The target was the Tsi6 domain-containing protein from Chryseobacterium.

Target sequence: MPILKPQIIQSNIRDLEASRNNQYNRYLLNKISVIIEGLVKSKDKNYGERFKEIQLILAGLREPYDISTGNLINAETKSIILDLYEEVIEILKSY

Starting nanobody, numbered sequentially along the chain: EVQLVESGGGQVETGGSLRLSCQASGSGFSFQLAAWFRQRPGKEREFVATITSTGGTITYGSSVKGRFTISRDNAKSTVYLQMNSLKPEDTAVYYCYAYHRRTYSWGQGTQVTVSS

Predicted complex (target, then binder):
């Protein structure tokens, strides 16, 4: 994976900032999970281990979603997701 | 500063049960999210279970669902993993993980060995 390019960093910041007001936990999780997957693959020297930790947290928040149970929006889970959003945005802006 | 201490690991026969504990220490600490992960021999660390501080969200990895139960005792700042119907493939180092307001902590790990 090549080093993080400035265009990719800015695109990820825009995506996170635009999506963080979405009311659906599934949408929020999907957006940050895709971004984190790419950041983990970059093997960033400064934050690569933190990105891996975030990826593990996100995996624990996703499973198991079962649409038959009427996936309720849990404010506590949403708060954790949004804290991760802000952390990743802050990290990306520090580049 | 938060430290997580796992306990309850050990050796057990197939079909047996173990209960893991993870106690947090530190002034003012509470779990927003607590989780168990495990690392099986030759594998990457994988998700086992999570619980939020209110218990409003509990999730399990597909390989342990129905056999493992995560729970918490906020008064003791402790999270538990009840492991029933254990199988040799559950042999792993089990790690406690806690998240609170951008503070992240991992325990040192506790070995669980399931013999046939």
């Amino acid at each position: 994976m090549p080093i993080l390019k400035p265009q990719i960093i800015q695109s990820n910041i825009r995506d996170l900032e635009a999506s963080r007001n979405n009311q659906y936990n599934r949408y929020l999780l999907n957006k940050i999970s895709v971004i984190i997957e790419g950041l983990v693959k970059s093997k960033d020297k400064n934050y690569g281990e933190r990105f891996k930790e975030i990826q593990l947290i996100l995996a624990g928040l996703r499973e198991p979603y079962d649409i038959s149970t009427g996936n309720l929006i849990n404010a506590e889970t949403k708060s954790i997701i949004l804290d991760l959003y802000e952390e990743v945005i802050e990290i990306l802006k520090s580049y | 500063e938060v430290q997580l201490v796992e306990s309850g690991g050990g050796q057990v026969e197939t079909g047996g049960s173990l209960r893991l504990s993870c106690q947090a220490s530190g002034s003012g600490f509470s779990f927003q999210l607590a989780a168990w992960f495990r690392q099986r021999p030759g594998k990457e660390r994988e998700f086992v279970a999570t619980i939020t501080s209110t218990g409003g969200t509990i999730t399990y990895g597909s390989s342990v669902k129905g056999r493992f139960t995560i729970s918490r005792d906020n008064a003791k700042s402790t999270v538990y993993l009840q492991m029933n119907s254990l199988k040799p493939e559950d042999t792993a180092v089990y790690y406690c993980y806690a998240y609170h307001r951008r503070t992240y902590s991992w325990g040192q790990g506790t070995q669980v060995t399931v013999s046939s």

All structures and outcomes here are computed predictions, and none has been measured in the laboratory.

Binding after T54->D in CDR2 and Y104->V in CDR3 was predicted to be about the same. Binder position 54 traded its hydrogen bonds to target E76 for one to N74. The binder's Y104 had hydrogen-bonded to target R50 and lain against R50 and I57, whereas valine met only E53. Meanwhile, binder Y99 reached target I57, which may have offset the losses. The starting design remained the template for further edits.

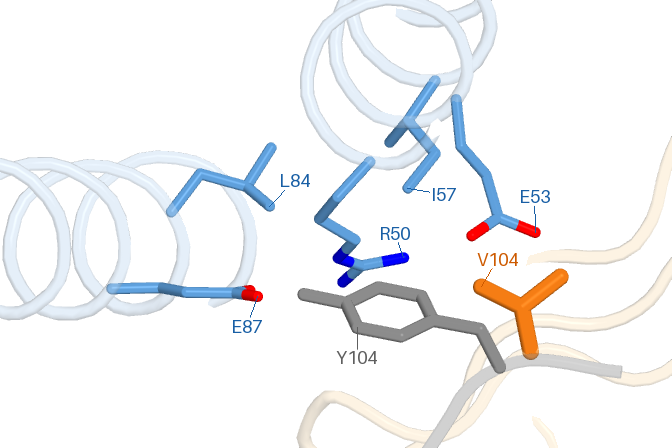
Y104->V near target R50, E53 and I57, with the old side chain gray, the new one orange and target residues blue. Only one of the repeated predictions is pictured each time, with dashes for its possible hydrogen bonds; the text follows the consensus of the predictions, so the two can differ.

Relative to the template, T103->R and Y104->G in CDR3 made the nanobody a better predicted binder. Position 103 had no stable contact before or after, and glycine only grazed target E53. However, binder Y99 gained hydrophobic contacts with target I57 and L84, and framework F47 reached target A59. Removing the bulky ring may have let Y99 settle in, though neither edit was tried alone. This variant became the template.

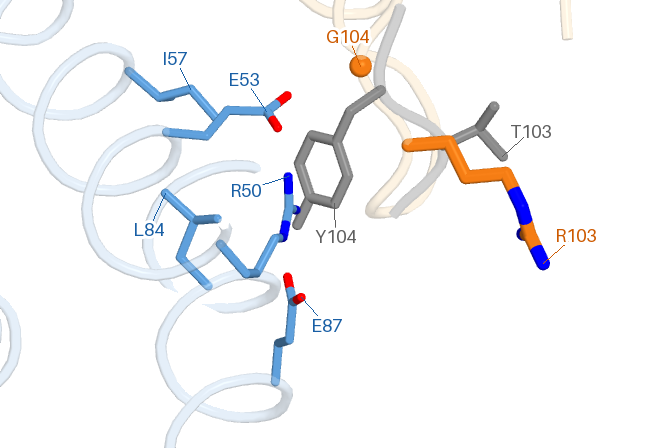
Y104->G and T103->R, with target R50, E53, I57 and L84.

The predicted effect of T52->N and G55->N in CDR2, with R102->Y in CDR3, was a large reduction in binding. Binder T52 had hydrogen-bonded to target E76, R102 had formed a salt bridge with target E90, and G55 had made no lasting contact. The variant could not be placed reliably on the target, so its contacts offered no explanation. It was discarded.

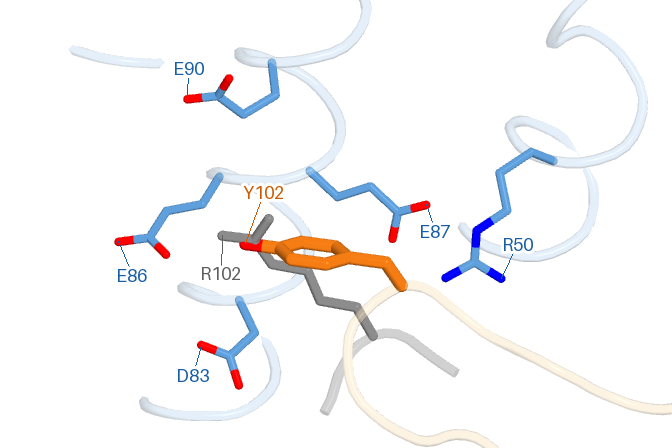
R102->Y, with target R50, E86, E87 and E90.

Modelled binding after L33->E in CDR1 and G55->Y in CDR2 was far weaker, and the template stayed. Again no dependable pose emerged. Binder L33 had rested on target L61 and I80, where a carboxylate would probably be costly to bury, but the new tyrosine could also have been responsible.

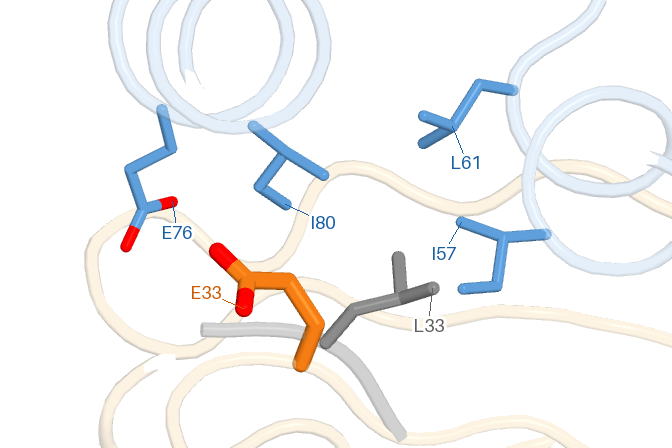
L33->E near target L61 and I80, with the variant laid onto the earlier design's pose.

Compared with the template, T52->L in CDR2 gave a better predicted binder. Threonine's hydrogen bond to target E76 disappeared, while leucine lay against both E76 and T77. Even polar residues have carbon atoms to pack against, and covering these apparently outweighed the lost bond. The edit was carried forward.

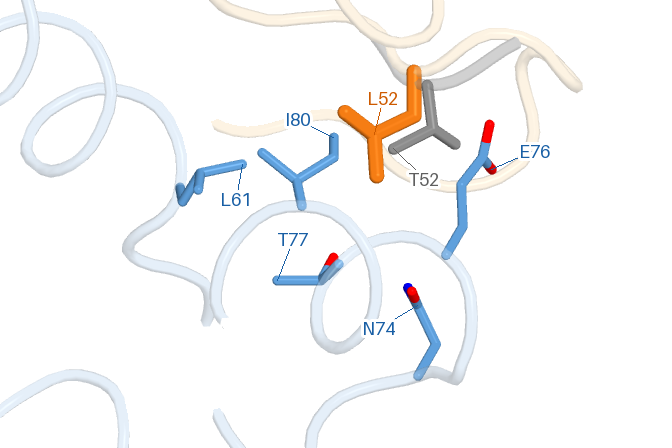
T52->L beside target E76 and T77.

The computed effect of L52->P at the same position was a reduction in binding. Proline still touched target E76 but not T77, and binder T57 lost its hydrogen bond to target N74. The short, rigid ring probably covered less surface and may have shifted the loop. Leucine stayed.

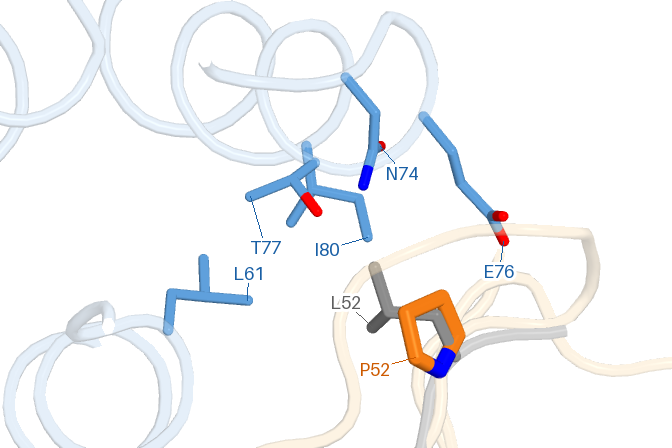
L52->P, with target N74, E76 and T77.

Binding after Y97->V and G104->N in CDR3 was predicted to be weaker. Binder Y97 had hydrogen-bonded to target E53 and packed against E53 and I57, but valine kept only I57. The new asparagine bonded to target R50 and touched I57, which seemingly did not compensate. Neither edit was kept.

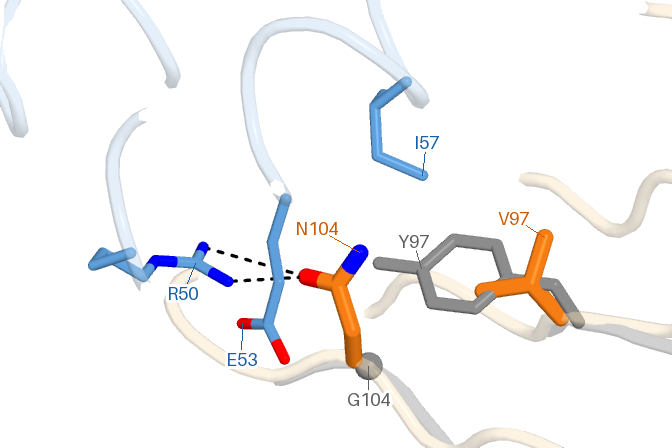
Y97->V and G104->N facing target R50, E53 and I57.

Against the template, G55->N in CDR2 produced a roughly equivalent binder in the model. Glycine had made no consistent contact, and asparagine merely brushed target N74 and E76, apparently too lightly to matter. The template was unchanged.

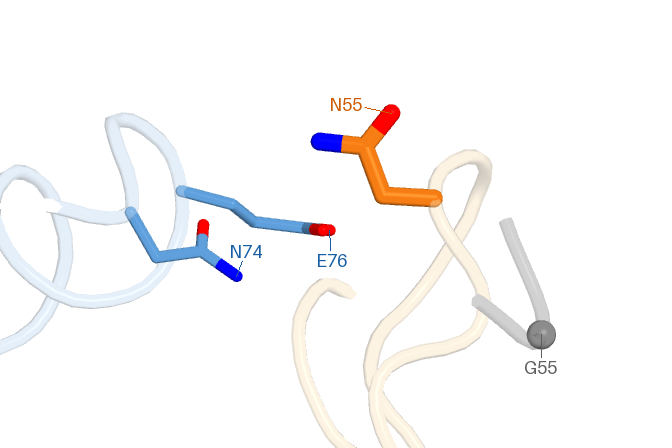
G55->N near target N74 and E76, with the old binder laid onto the new pose.

The predicted effect of L52->Y in CDR2 was a reduction in binding. Tyrosine kept leucine's contacts with target E76 and T77, added L61 and I80, and hydrogen-bonded to T77. These gains did not explain the outcome, though the ring may have been too bulky to sit comfortably. Leucine was retained.

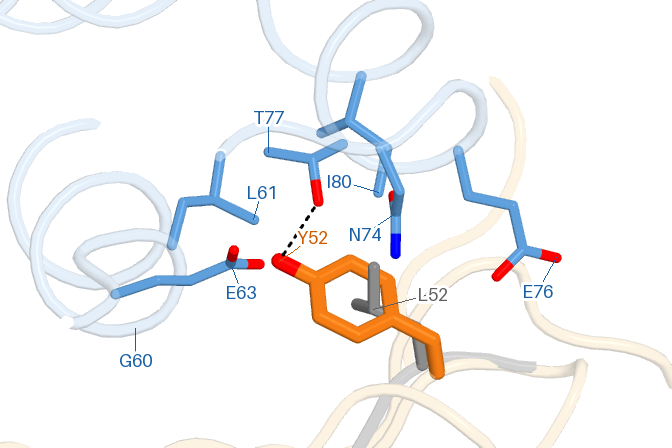
L52->Y among target L61, E76, T77 and I80.

Computed binding after T50->D and T54->S in CDR2, with Y99->H in CDR3, was weaker. Binder T50 had hydrogen-bonded to the backbone of target G60, which aspartate scarcely reached. Serine preserved hydrogen bonding to target E76. Histidine kept target I80 but gave up I57 and L84, and binder Y97 lost target E53. The changes at 50 and 99 were both plausible causes, and the variant was dropped.

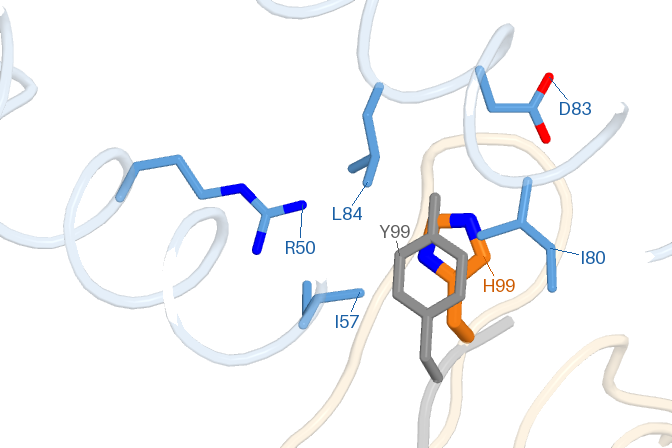
Y99->H, with target I57, I80 and L84.

Relative to the template, S53->R in CDR2 and Y97->G in CDR3 made a much poorer predicted binder. Arginine kept the backbone hydrogen bond to target E76 and replaced serine's side-chain bond with a salt bridge. Glycine gave up all of the tyrosine's contacts with target E53 and I57, the likelier source of the loss. The template stood.

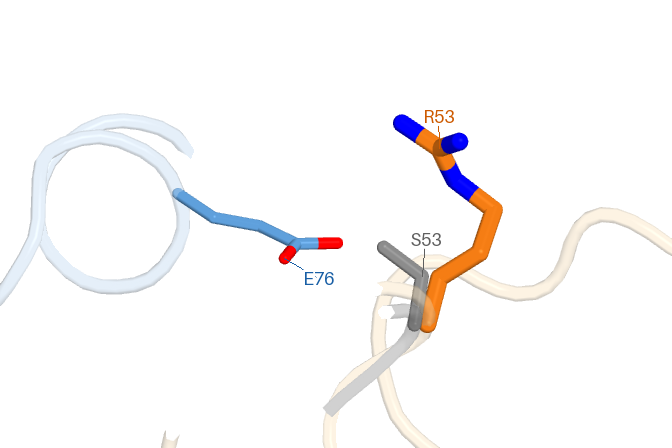
S53->R beside target E76.

The modelled effect of Q32->M in CDR1, T57->N in CDR2 and R102->E in CDR3 was a large reduction in binding. The original residues had contacted target I80, N74 and the patch around E87 and E90, respectively. With no trustworthy pose, repulsion between the new glutamate and that acidic patch was only a possible cause. All three edits were discarded.

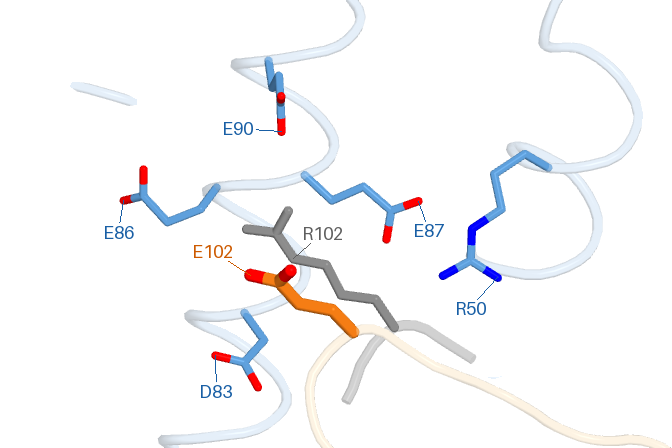
R102->E, with target D83, E86, E87 and E90.

Binding after L52->I and S53->A in CDR2, with Y97->D in CDR3, was expected to be far weaker. This variant also lacked a reliable pose and was set aside. Alanine removed a hydroxyl that had bonded to target E76, and aspartate put a negative charge where tyrosine had met target E53. Either could have hurt, as could isoleucine's different branching.

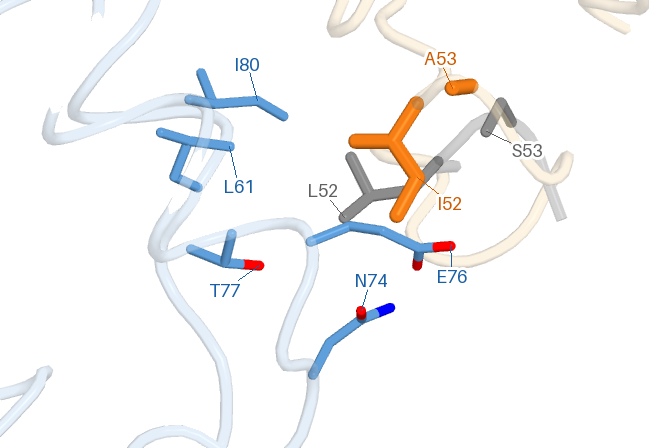
L52->I and S53->A, with target E76 and T77.

Compared with the template, Y97->W and R101->K in CDR3 yielded a much poorer predicted binder. Tryptophan kept target I57 but lost E53, and lysine lost arginine's faint contact with target D83. Binder L33 and L52 also slipped off target I80 and T77, respectively, suggesting that the larger ring disturbed the wider fit. Neither edit was adopted.

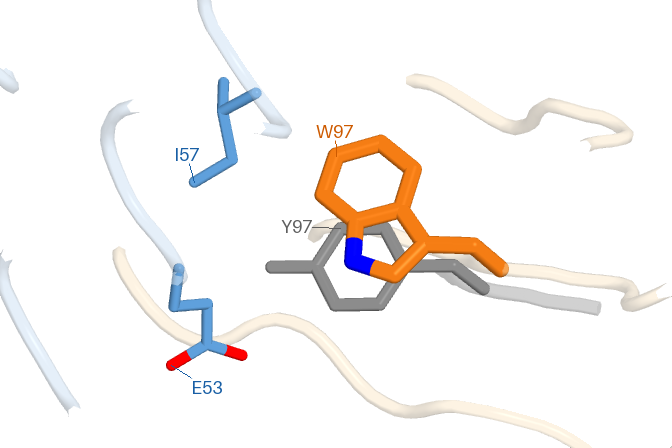
Y97->W facing target E53 and I57.

The predicted effect of L33->F in CDR1 and S53->E in CDR2 was roughly neutral. Phenylalanine retained target L61 and I80 and added I57. The binder's new glutamate kept its backbone bond to target E76 but brought two negative charges together. A gain and a penalty may have cancelled, and the template stayed.

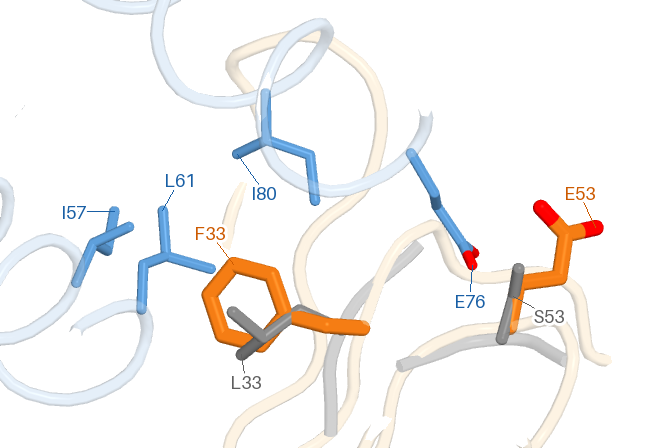
L33->F and S53->E, with target I57, L61, E76 and I80.

Modelled binding after T54->K and G55->N in CDR2 was stronger. In place of threonine's side-chain bond, both positions now hydrogen-bonded to target E76 through their backbones, and lysine also lay against it. Because G55->N alone had been neutral, lysine probably supplied the gain, by itself or together with asparagine. Its charge may have suited E76, although no salt bridge appeared. Both edits entered the template.

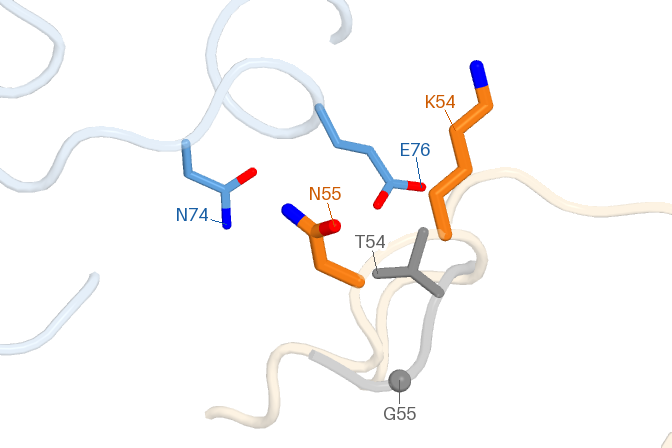
T54->K and G55->N beside target N74 and E76.

Against the template, R102->Y and G104->A in CDR3 gave a much poorer predicted binder. Position 102 lost its salt bridge to target E90, its contact with E87 and its backbone bond to R50, and rested on D83 instead. Alanine only skimmed target R50 and E53, while binder Y97 lost its bond to E53. The loop may have shifted, but the two edits could not be separated. Both were dropped.

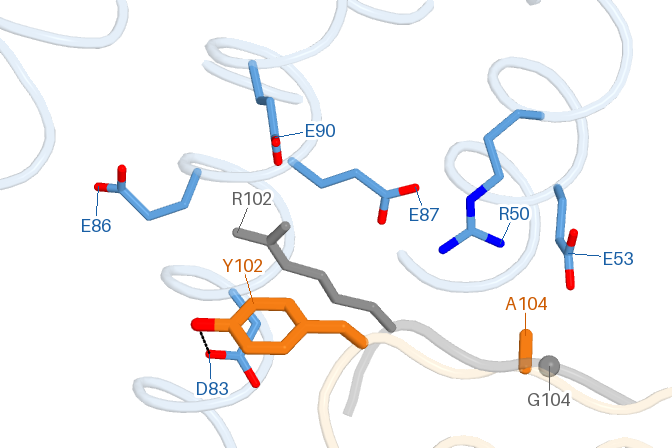
R102->Y and G104->A, with target R50, E53, D83 and E90.

The computed effect of G28->L and Q32->K in CDR1, with R102->F in CDR3, was an improvement in binding. Position 28 remained away from the target. Lysine kept glutamine's contact with target I80 and added a hydrogen bond to S79 and a salt bridge to D83. Phenylalanine gave up arginine's bonds to target E90 and R50 but lay across E86, E87 and E90, presumably on their carbon stems. Binder N55 also engaged target E76 more closely. No edit could be credited individually, and all three were carried forward.

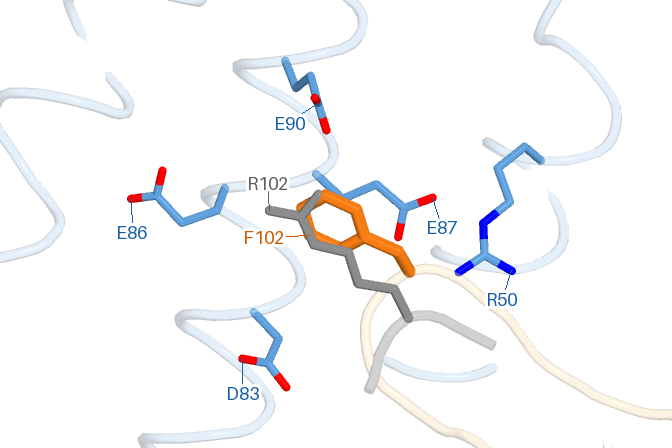
R102->F against target E86, E87 and E90.

Binding after S53->T and N55->K in CDR2, with Y99->Q in CDR3, was predicted to be weaker. Both CDR2 positions kept their backbone bonds to target E76, but asparagine's side-chain bonds to N74 and E76 vanished. Glutamine lost tyrosine's packing on target I57, I80 and L84, and binder Y97 again lost target E53. Either region could have caused the decline, and the template was retained.

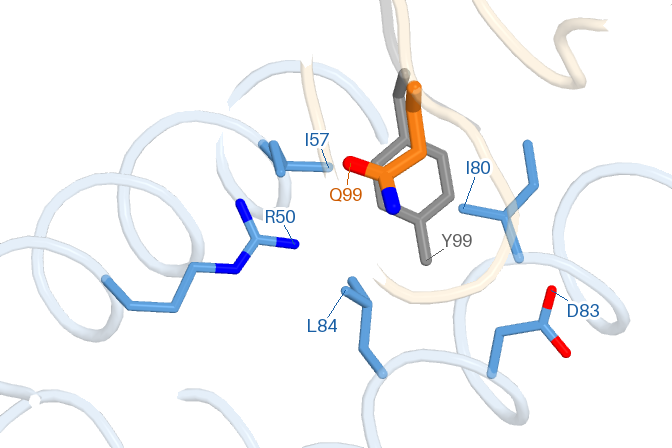
Y99->Q, with target I57, I80 and L84.

The best design therefore carried G28->L, Q32->K, T52->L, T54->K, G55->N, R102->F, T103->R and Y104->G. It was predicted to bind far better than the start, with moderate confidence in its interface.

Final sequence: EVQLVESGGGQVETGGSLRLSCQASGSLFSFKLAAWFRQRPGKEREFVATILSKNGTITYGSSVKGRFTISRDNAKSTVYLQMNSLKPEDTAVYYCYAYHRFRGSWGQGTQVTVSS

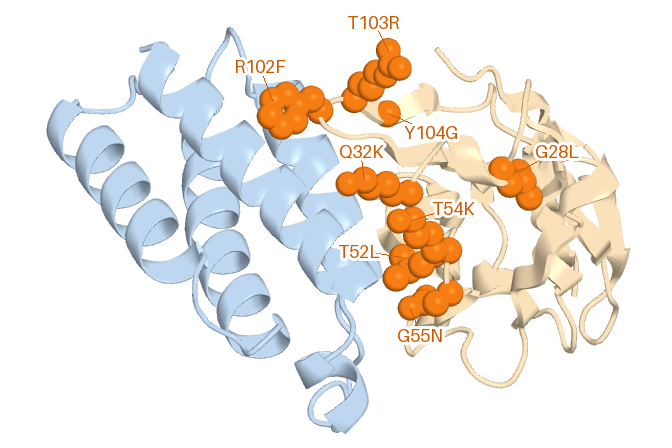
The whole final complex, with the target pale blue, the binder pale orange and side chains that differ from the start as orange spheres.

The predictions favored a hydrophobic center, with binder L33 and Y99 covering target I57, L61, I80 and L84, and Y97 linking I57 to E53. Every variant that replaced either tyrosine fared worse, though always alongside other edits. Framework F37, R45, F47 and W106 covered the target helix from E53 to G60, with T50 bonding to the G60 backbone.

Around target E76, the models favored backbone hydrogen bonds from binder positions 53 to 55, lysine at 54 paired with asparagine at 55, and leucine at 52 rather than threonine, proline or tyrosine. On the acidic helix face, they favored binder K32 and R101 near target D83 and accepted arginine or phenylalanine at 102, while glycine at 104 appeared to leave room for Y99. With less certainty, they argued against acidic residues at binder positions 33, 50, 97 and 102, and against tyrosine at 102.